Antibody variants against a DUF192 domain-containing protein

A lysine in a loop near the target's amino terminus offers an antibody both a long aliphatic stem to lie against and a charged tip for hydrogen bonding. The target is a DUF192 domain-containing protein from Bacillota, possibly a single domain of it, and the binder is an antibody Fv. All structures and binding outcomes here are predictions from modelled complexes, and none is measured.

The target sequence is: MRIINRTKAAVLADNVEVAETWVTRLRGLMFRDRLQEKHCLILKPCNSIHTCFMRFNIDVLFVGDEGEILYLLENMPPFRFSPIVRKARFIIELPAHTISLTGTSLGDRLSNLKE

The starting design is: VH: QVQLVQSGAEVKKPGSSVKVSCKASGYTSSFNGIHWVRQAPGQGLEWIGYIILVSGDTEYNQKFKDKATITADESTNTAYMELSSLRSEDTAVYYCARYQRYTFYWGQGTLVTVSS VL: DIQMTQSPSTLSASVGDRVTITCSASSSINHLHWYQQKPGKAPKLLIYTASNLASGVPARFSGSGSGTEFTLTISSLQPDDFATYYCHQTHDPHSTFGQGTKVEVK

Predicted starting complex, target first:
């Protein structure tokens, strides 16, 4: 499965992990050594995150009902909290610098992730 | 550091075809689109189309849909553009560009000259 | 398609002049870039996303604007700045360029 930024004609990830339970969403990427290039974690449903006990920086996308990017955080360090993005349906956690490398921006449309 | 290296200049007769290559080297992602842009002598820049190397997805400017065919070889990180039924007005410098960090990073350009 | 219109098409200026080039989009866009091009060379990025100076570009270059109206400014023109300038939108996959502005010696 690939996550594509349709607006920028770029692939964000080709290895997708989904956290759908409250336990897996809470754990997220905690205690991992890294997130490999072109890997991502989707937290669904979710509209805010923390990076407590993480060992590396990440990029974060807050995604709405129609696959639109509502908010983003670049290079978010460990031990930080995001704002609550009320309209976000899920969150995509990506390796640091993925947003800048792909030119991903607010309002971009991602691949259809319904289902 | 990402570099785009294009094939060398070509001189072609009207009615023939040409295939220009664009190899991405250095650290790069085949996940970013490779775009093709032309510049006729003394003219501005015109977008032709793109390909995403890993998926093969393409998009074309309608003006060039019957003129250009964009393909890729993911295993070599190379994009190709073939121009068919060449005419003298197809004489131009053809650039490939990678969309990254919000903008284009350009190859050196390939001059295609169509003359009898 | 999003049409990009630059003004002026040609500009005559002297070293030391303040130069302003404008670019208008036919609809609101979120990403506009400015390039410099000299004969026989590929375009060189100056400004990305309206106002961000690209690495290695002199501070005399600046960009501003949003929505449909964008401006490139050279605060004090230098001999190396005589070139053609293009605006470029990457709001959607079918990116488009302005027609170019040639800055030449007065």
């Amino acid at each position: 499965m690939r996550i594509i930024n349709r607006t920028k004609a770029a692939v964000l990830a080709d290895n997708v992990e989904v956290a759908e339970t409250w336990v897996t969403r809470l754990r997220g990427l905690m205690f991992r050594d890294r997130l490999q290039e072109k890997h991502c974690l989707i937290l669904k449903p979710c509209n805010s995150i923390h990076t407590c006990f993480m060992r590396f920086n990440i990029d974060v996308l807050f995604v709405g009902d129609e696959g639109e990017i509502l908010y983003l955080l670049e290079n978010m360090p460990p031990f930080r909290f995001s704002p609550i993005v009320r309209k976000a349906r899920f969150i995509i956690e990506l390796p640091a610098h993925t947003i800048s490398l792909t030119g991903t921006s607010l309002g971009d449309r991602l691949s259809n992730l319904k289902e | 550091q990402v570099q785009l290296v294009q094939s060398g200049a070509e001189v072609k007769k009207p009615g023939s075809s040409v295939k220009v290559s664009c190899k991405a080297s250095g650290y790069t992602s085949s996940f970013n689109g490779i775009h093709w842009v032309r510049q006729a002598p003394g003219q501005g820049l015109e977008w032709i189309g793109y390909i995403i190397l890993v998926s093969g997805d393409t998009e074309y400017n309608q003006k060039f849909k019957d003129k250009a065919t964009i393909t890729a070889d993911e295993s070599t990180n190379t994009a190709y553009m073939e121009l068919s039924s060449l005419r003298s007005e197809d004489t131009a410098v053809y650039y490939c560009a990678r969309y990254q960090r919000y903008t284009f990073y350009w190859g050196q350009g390939t001059l295609v000259t169509v003359s009898s | 398609d999003i049409q990009m219109t630059q003004s002026p098409s040609t500009l005559s200026a002297s070293v030391g002049d303040r130069v302003t080039i404008t670019c208008s989009a036919s609809s609101s866009i979120n990403h506009l870039h400015w390039y410099q091009q000299k004969p026989g060379k590929a375009p060189k990025l100056l400004i990305y996303t309206a106002s961000n100076l690209a690495s290695g570009v002199p501070a005399r270059f600046s960009g501003s604007g949003s929505g449909t109206e964008f401006t490139l400014t050279i605060s004090s023109l230098q001999p190396d700045d005589f070139a053609t300038y293009y605006c470029h939108q990457t709001h959607d996959p079918h990116s488009t360029f302005g027609q170019g502005t040639k800055v030449e010696v007065k």

Numbering is sequential along each chain. The lysine, target Lys8, is held between heavy-chain Tyr99 and light-chain His31. Just beyond it, target Ala9 and Val11 lie in a strand and form backbone hydrogen bonds with heavy-chain Gly33 and Phe31, while heavy-chain Tyr50 and Ile52 rest on target Ala9. The heavy chain's third binding loop, CDR-H3, reaches a helical patch at target Ser100 and Leu101 and the nearby Gly103. Each variant is made from the best design so far and compared with it.

Heavy-chain Y99E + light-chain T90N is predicted to impair binding. Heavy-chain Tyr99 lies against target Lys8 and Gly103, and light-chain Thr90 grazes Lys8, but the variant yields no reliable model of the complex. A glutamate might seem a natural partner for lysine, yet it gives up the ring that covers the lysine's stem. Either swap could be responsible, and neither is kept.

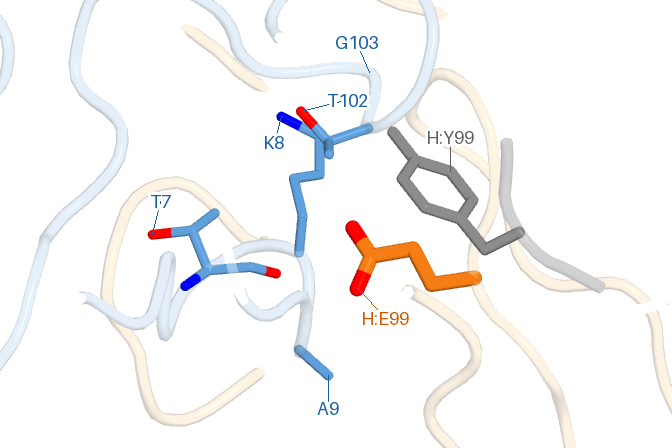
Heavy-chain Y99E near target Lys8 and Gly103, with the old side chain in gray, the new one in orange and target residues in blue. Dashes in these pictures mark polar contacts in a single prediction; the text goes by what most predictions agree on, which may be fewer bonds.

With heavy-chain G33Q, predicted binding is weaker. The glycine's backbone bonds to that of target Ala9, whereas the glutamine variant cannot be placed on the target with confidence. Such a close approach of two backbones probably leaves little room for a side chain, and glycine stays.

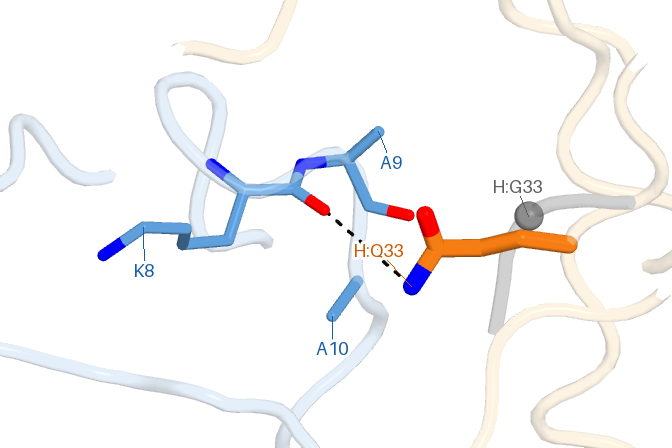
Heavy-chain G33Q beside target Lys8, Ala9 and Ala10.

Heavy-chain S29A leaves predicted binding about the same. The serine only brushes target Lys38, and the alanine has no lasting contact. The hydroxyl appears to contribute little at this edge of the site, and the swap is not carried forward.

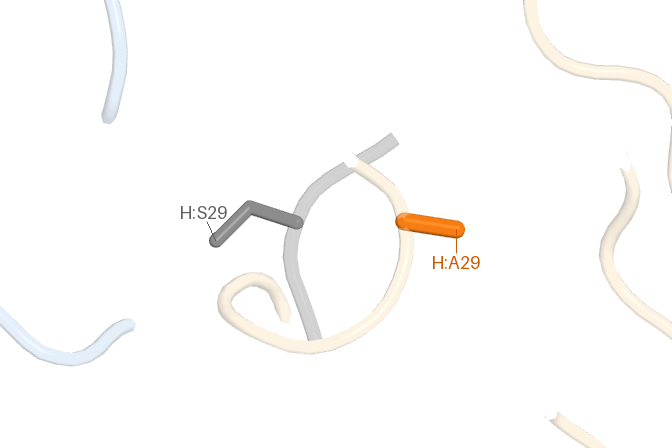
Heavy-chain S29A, with the old binder laid onto the new pose and no target residue close enough to draw.

Heavy-chain V54T scores below the best design so far. The valine, in CDR-H2, lightly touches target Arg2 and Val11, and threonine leaves the binding pose uncertain. Exchanging a methyl for a hydroxyl may disfavor a nonpolar spot, though such faint contacts hardly explain the result. Valine is retained.

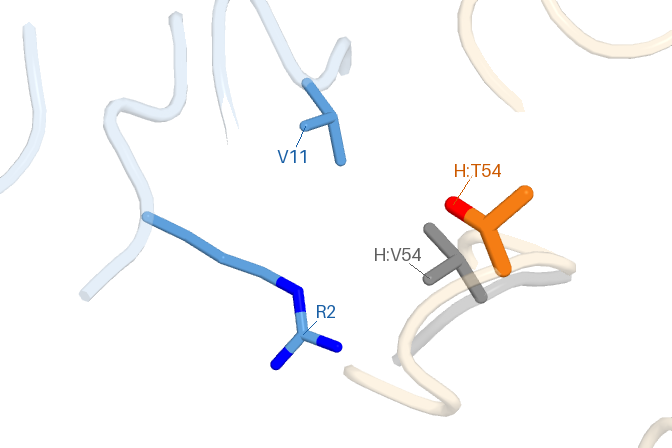
Heavy-chain V54T near target Arg2 and Val11.

Heavy-chain N32F is predicted to improve binding. The asparagine hydrogen-bonds to the backbone of target Leu101, while the phenylalanine settles against Ala10, Leu101 and Thr102, spanning strand and helix. Heavy-chain Val54 also closes on target Arg2, although heavy-chain Arg101 loses its backbone bond to target Ser100. Covering this largely nonpolar surface seems worth more than the lost hydrogen bonds, and the variant becomes the best design so far.

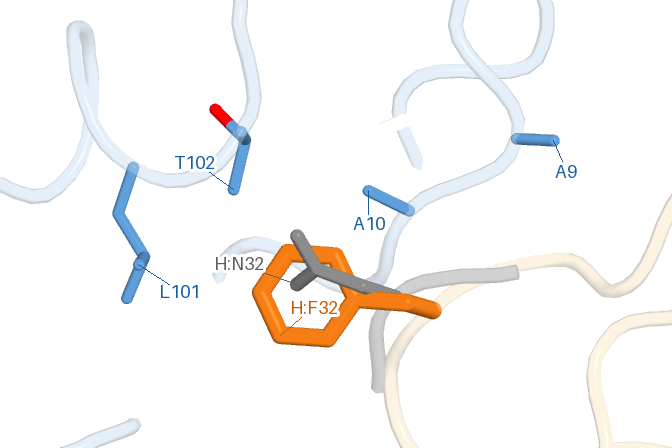
Heavy-chain N32F among target Ala9, Ala10, Leu101 and Thr102.

The modelled interaction gets stronger with light-chain S95Q. The serine in CDR-L3 has no persistent contact, and the longer glutamine just reaches target Thr7. Elsewhere, heavy-chain Ile52 comes to rest on target Ala10 and heavy-chain Glu59 on target Arg6. The benefit may therefore come from a small reseating of the whole antibody. Glutamine is carried forward.

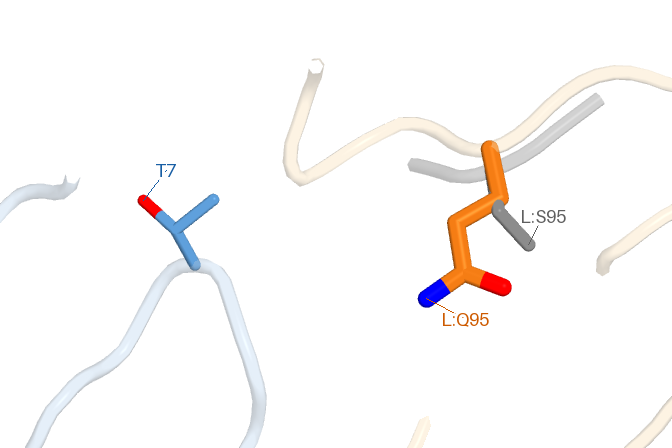
Light-chain S95Q beside target Thr7.

Heavy-chain F31Y + Y50Q is expected to hurt binding. Tyr31 keeps the phenylalanine's contacts with target Val11, Asp14 and Lys38 and adds a hydrogen bond to Asp14. Gln50 still touches target Ala9 but lacks the bond that Tyr50 makes to the backbone of target Arg6. Light-chain Thr90 gains contact with target Lys8, while heavy-chain Ile52 leaves target Ala10 and heavy-chain Thr58 and Glu59 lose their hold on Arg6. The pattern suggests that CDR-H2 loosens without Tyr50, although the swaps are not tested apart. Both are dropped.

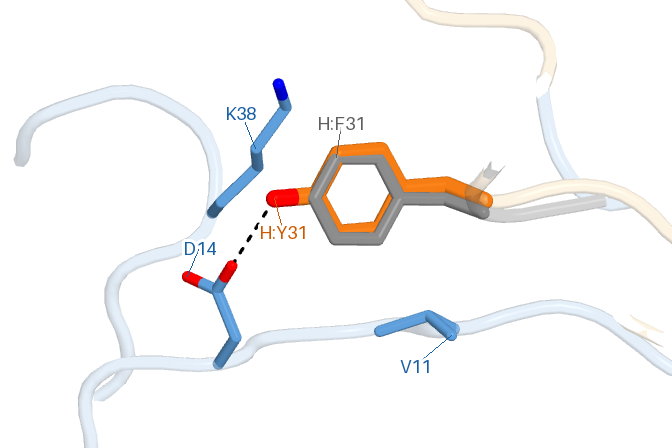
Heavy-chain F31Y with target Val11, Asp14 and Lys38.

Predicted binding is far weaker with heavy-chain G33P. The glycine's backbone bond to target Ala9 gives way to a complex with no dependable pose. Proline has no amide hydrogen to donate, and its ring restricts the backbone. Together with the glutamine result, this suggests that the position needs the small size or conformational freedom of glycine, which remains in place.

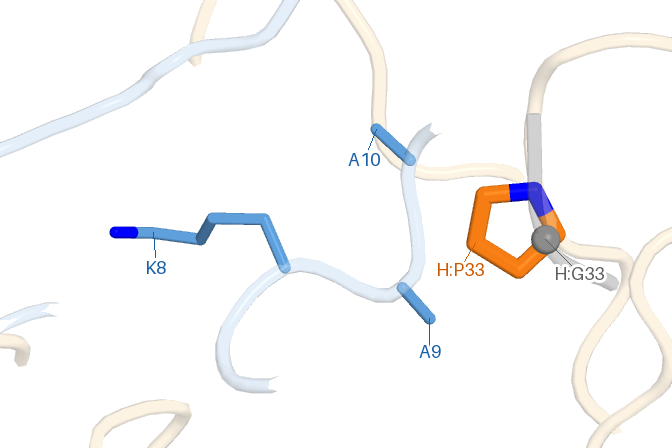
Heavy-chain G33P beside target Lys8, Ala9 and Ala10.

Heavy-chain Y99F + R101G scores above the best design so far. Phe99 touches target Lys8 more lightly than the tyrosine does. Gly101 keeps the backbone bond that the arginine by now makes with target Leu101, but gives up the packing there. Light-chain His31 gains contact with target Lys8 and a hydrogen bond to Ser105, while some CDR-H2 contacts with target Arg2 and Arg6 disappear. A trimmer CDR-H3 may let the light chain sit closer, but neither swap can be credited alone. Both are kept.

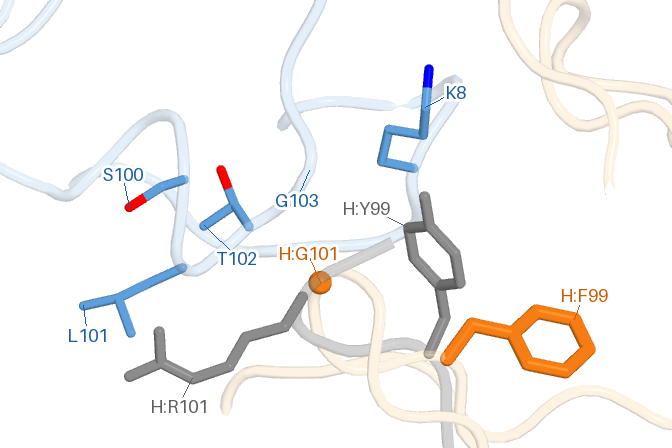
Heavy-chain Y99F + R101G near target Lys8 and the stretch from Ser100 to Gly103.

Light-chain T90I is predicted to impair binding. Thr90 hydrogen-bonds through its backbone to target Lys8, whereas isoleucine lies against Thr7 and Lys8 without that bond. Heavy-chain Phe99 moves closer to the lysine, but light-chain His31 loses its packing there and light-chain Pro93 leaves target Thr7. The bulkier side chain probably disturbs the arrangement around the lysine, and threonine stays.

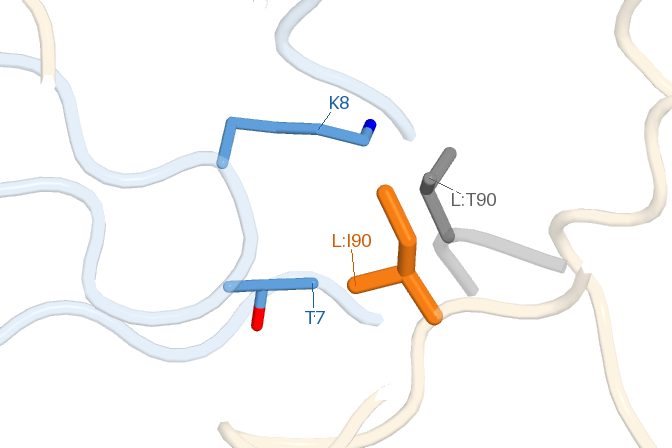
Light-chain T90I against target Thr7 and Lys8.

With heavy-chain F31D + light-chain H31S + P93L, predicted binding is stronger. Heavy-chain Asp31 preserves the backbone bond and packing with target Val11, and replaces the ring's contact with target Lys38 by a salt bridge. Light-chain Ser31 trades the histidine's contacts with target Lys8 and Ser105 for a hydrogen bond to Lys8. Light-chain Leu93 covers target Arg6 and Thr7, as proline does, and extends to Arg109. Polar partners plausibly suit the lysine tips and leucine the arginine stems, but the individual contributions are unresolved. All three swaps are carried forward.

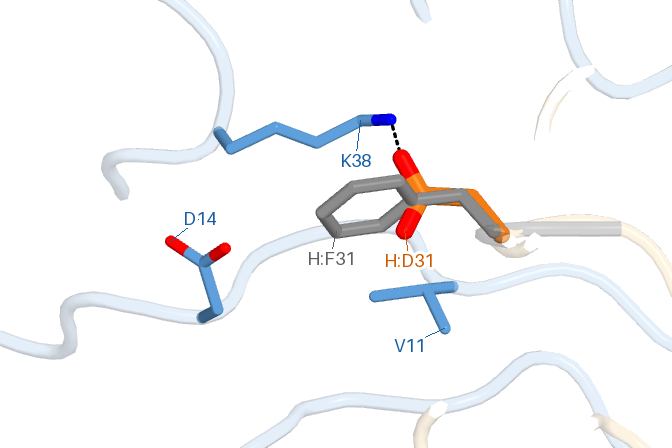
Heavy-chain F31D with target Val11, Asp14 and Lys38.

Heavy-chain E59L scores about level with the best design so far. The glutamate now forms a salt bridge with target Arg6, which leucine only skims. That charge pair thus appears dispensable, perhaps because water competes for both partners. Glutamate is nevertheless retained, since the swap brings no gain.

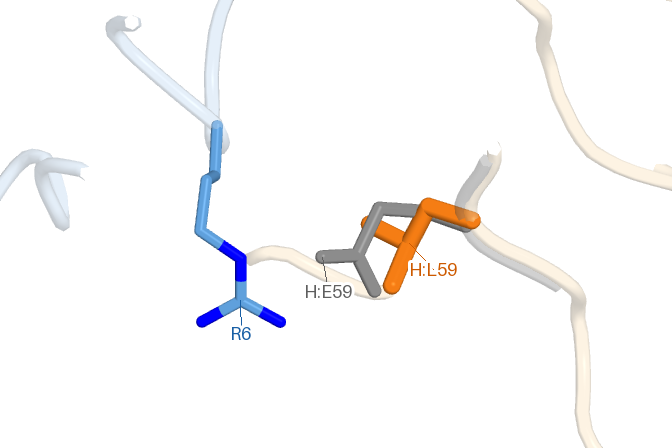
Heavy-chain E59L beside target Arg6.

The modelled interaction is essentially unchanged by heavy-chain S30N + S55A + light-chain D92A. Heavy-chain position 30 makes no steady contact in either form. Before and after, heavy-chain position 55 grazes target Arg2 and Ile4, and light-chain position 92 grazes target Thr7. Heavy-chain Asp31 gains some packing against target Lys38. These peripheral positions seem tolerant, and none of the swaps is adopted.

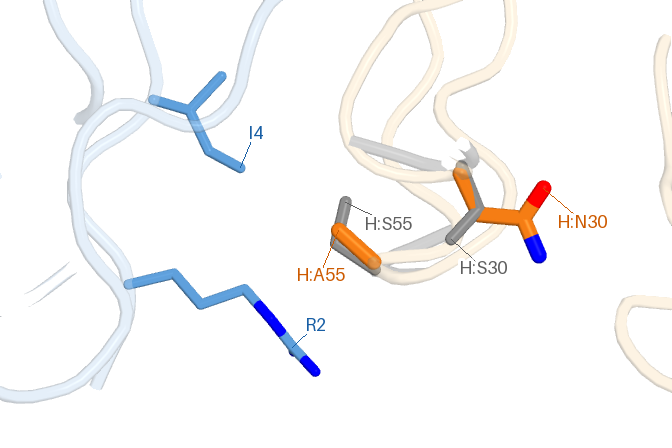
Heavy-chain S55A + S30N, with target Arg2 and Ile4.

Light-chain L93V is expected neither to help nor to hurt. Valine meets target Arg6, Thr7 and Arg109 just as leucine does, so either branched nonpolar side chain appears able to cover this patch. Leucine stays.

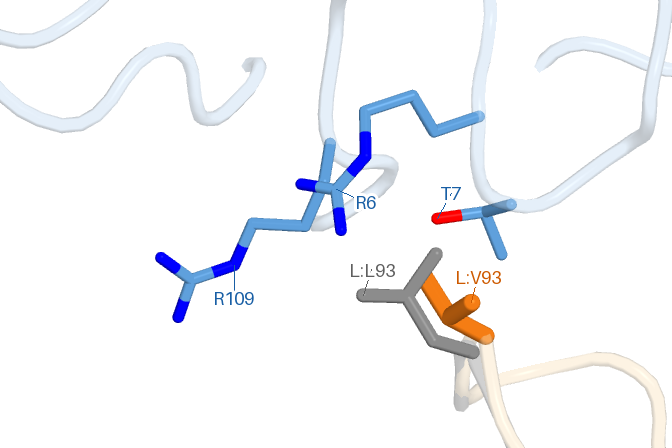
Light-chain L93V against target Arg6, Thr7 and Arg109.

Heavy-chain Y102L makes little difference to predicted binding. The tyrosine rests on target Gly103, and leucine keeps no regular contact with the target. The ring's contact evidently adds little in the model, and the swap is not taken up.

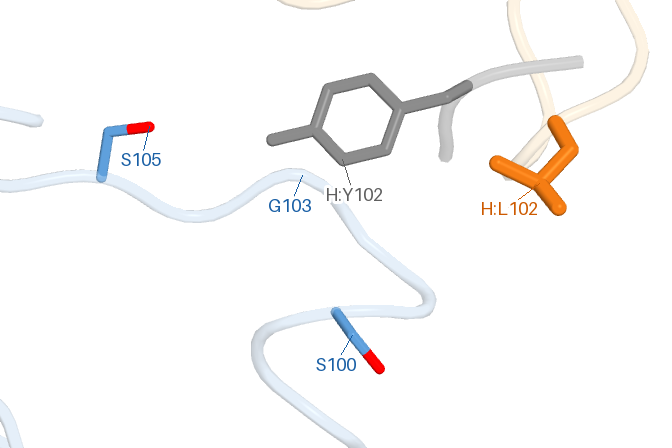
Heavy-chain Y102L near target Ser100, Gly103 and Ser105.

The modelled interaction gets weaker with heavy-chain G101H + light-chain T90S. Heavy-chain Gly101 lies lightly along target Leu101, Thr102 and Gly103, while histidine presses on Leu101 alone. Light-chain Ser90 keeps the backbone bond to target Lys8 but loses the threonine's packing. Heavy-chain Asp31 and Phe99 gain contact with target Lys38 and Lys8, respectively, and light-chain Leu93 leaves target Thr7. Added bulk in CDR-H3, the missing methyl or both may be at fault. Neither swap is kept.

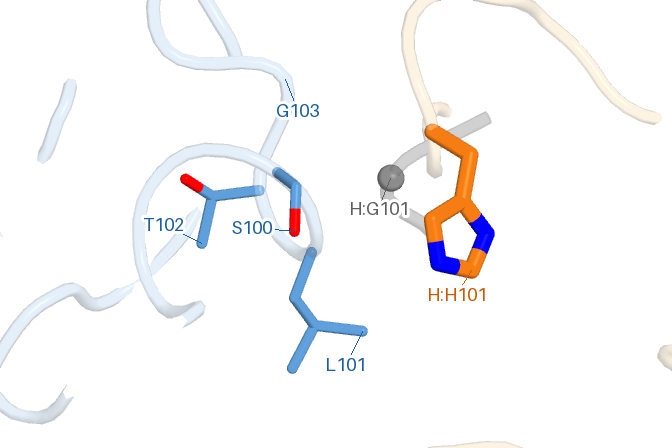
Heavy-chain G101H along target Ser100, Leu101, Thr102 and Gly103.

Heavy-chain E59G scores below the best design so far. The salt bridge to target Arg6 shrinks to a faint touch. Leucine loses the same bridge without penalty, so charge alone is an unlikely explanation. Glycine may instead make this part of CDR-H2 too flexible or remove support for its neighbors. Glutamate stays.

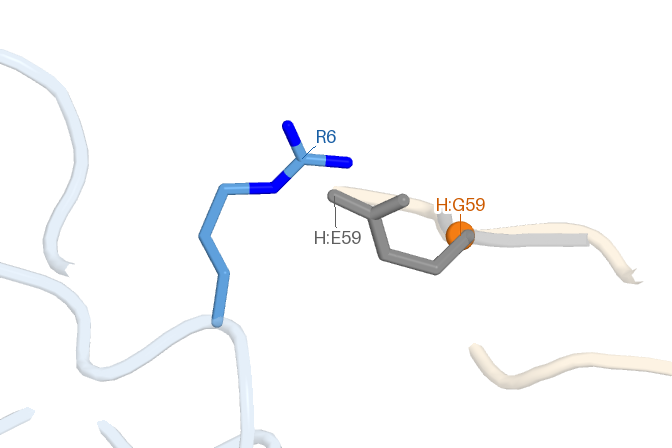
Heavy-chain E59G beside target Arg6.

The best design overall carries heavy-chain F31D + N32F + Y99F + R101G and light-chain H31S + P93L + S95Q. Its predicted binding is far stronger than that of the starting design, and its interface is modelled with confidence.

Its sequence is: VH: QVQLVQSGAEVKKPGSSVKVSCKASGYTSSDFGIHWVRQAPGQGLEWIGYIILVSGDTEYNQKFKDKATITADESTNTAYMELSSLRSEDTAVYYCARFQGYTFYWGQGTLVTVSS VL: DIQMTQSPSTLSASVGDRVTITCSASSSINSLHWYQQKPGKAPKLLIYTASNLASGVPARFSGSGSGTEFTLTISSLQPDDFATYYCHQTHDLHQTFGQGTKVEVK

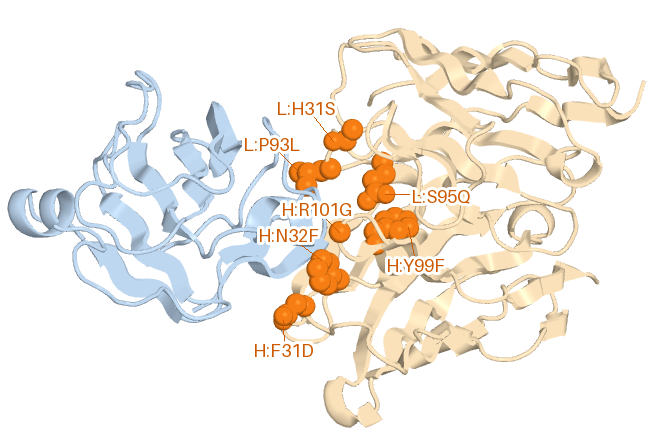
The final complex, with the target in pale blue, the binder in pale orange and side chains that differ from the start as orange spheres.

The predictions favor a binder that pairs its backbone with the target strand at Ala9 and Val11, keeping glycine at heavy-chain position 33 and an aromatic ring at position 32 over target Ala10 and Thr102. Heavy-chain Tyr50 and Ile52 cover the same strand, and Tyr50 also bonds to the backbone of target Arg6. Around target Lys8, they favor light-chain Thr90 for its backbone bond and close fit. Other features have support only in combination: light-chain Ser31 at that lysine, heavy-chain Asp31 opposite target Lys38, heavy-chain Phe99 with Gly101, and a branched nonpolar residue at light-chain position 93 over target Arg6, Thr7 and Arg109. Light-chain Gln95 is expected to help despite its slight contact, and heavy-chain position 59 accepts glutamate or leucine. The predictions argue against glutamine or proline at heavy-chain position 33, threonine at 54, glycine at 59, and isoleucine at light-chain position 90.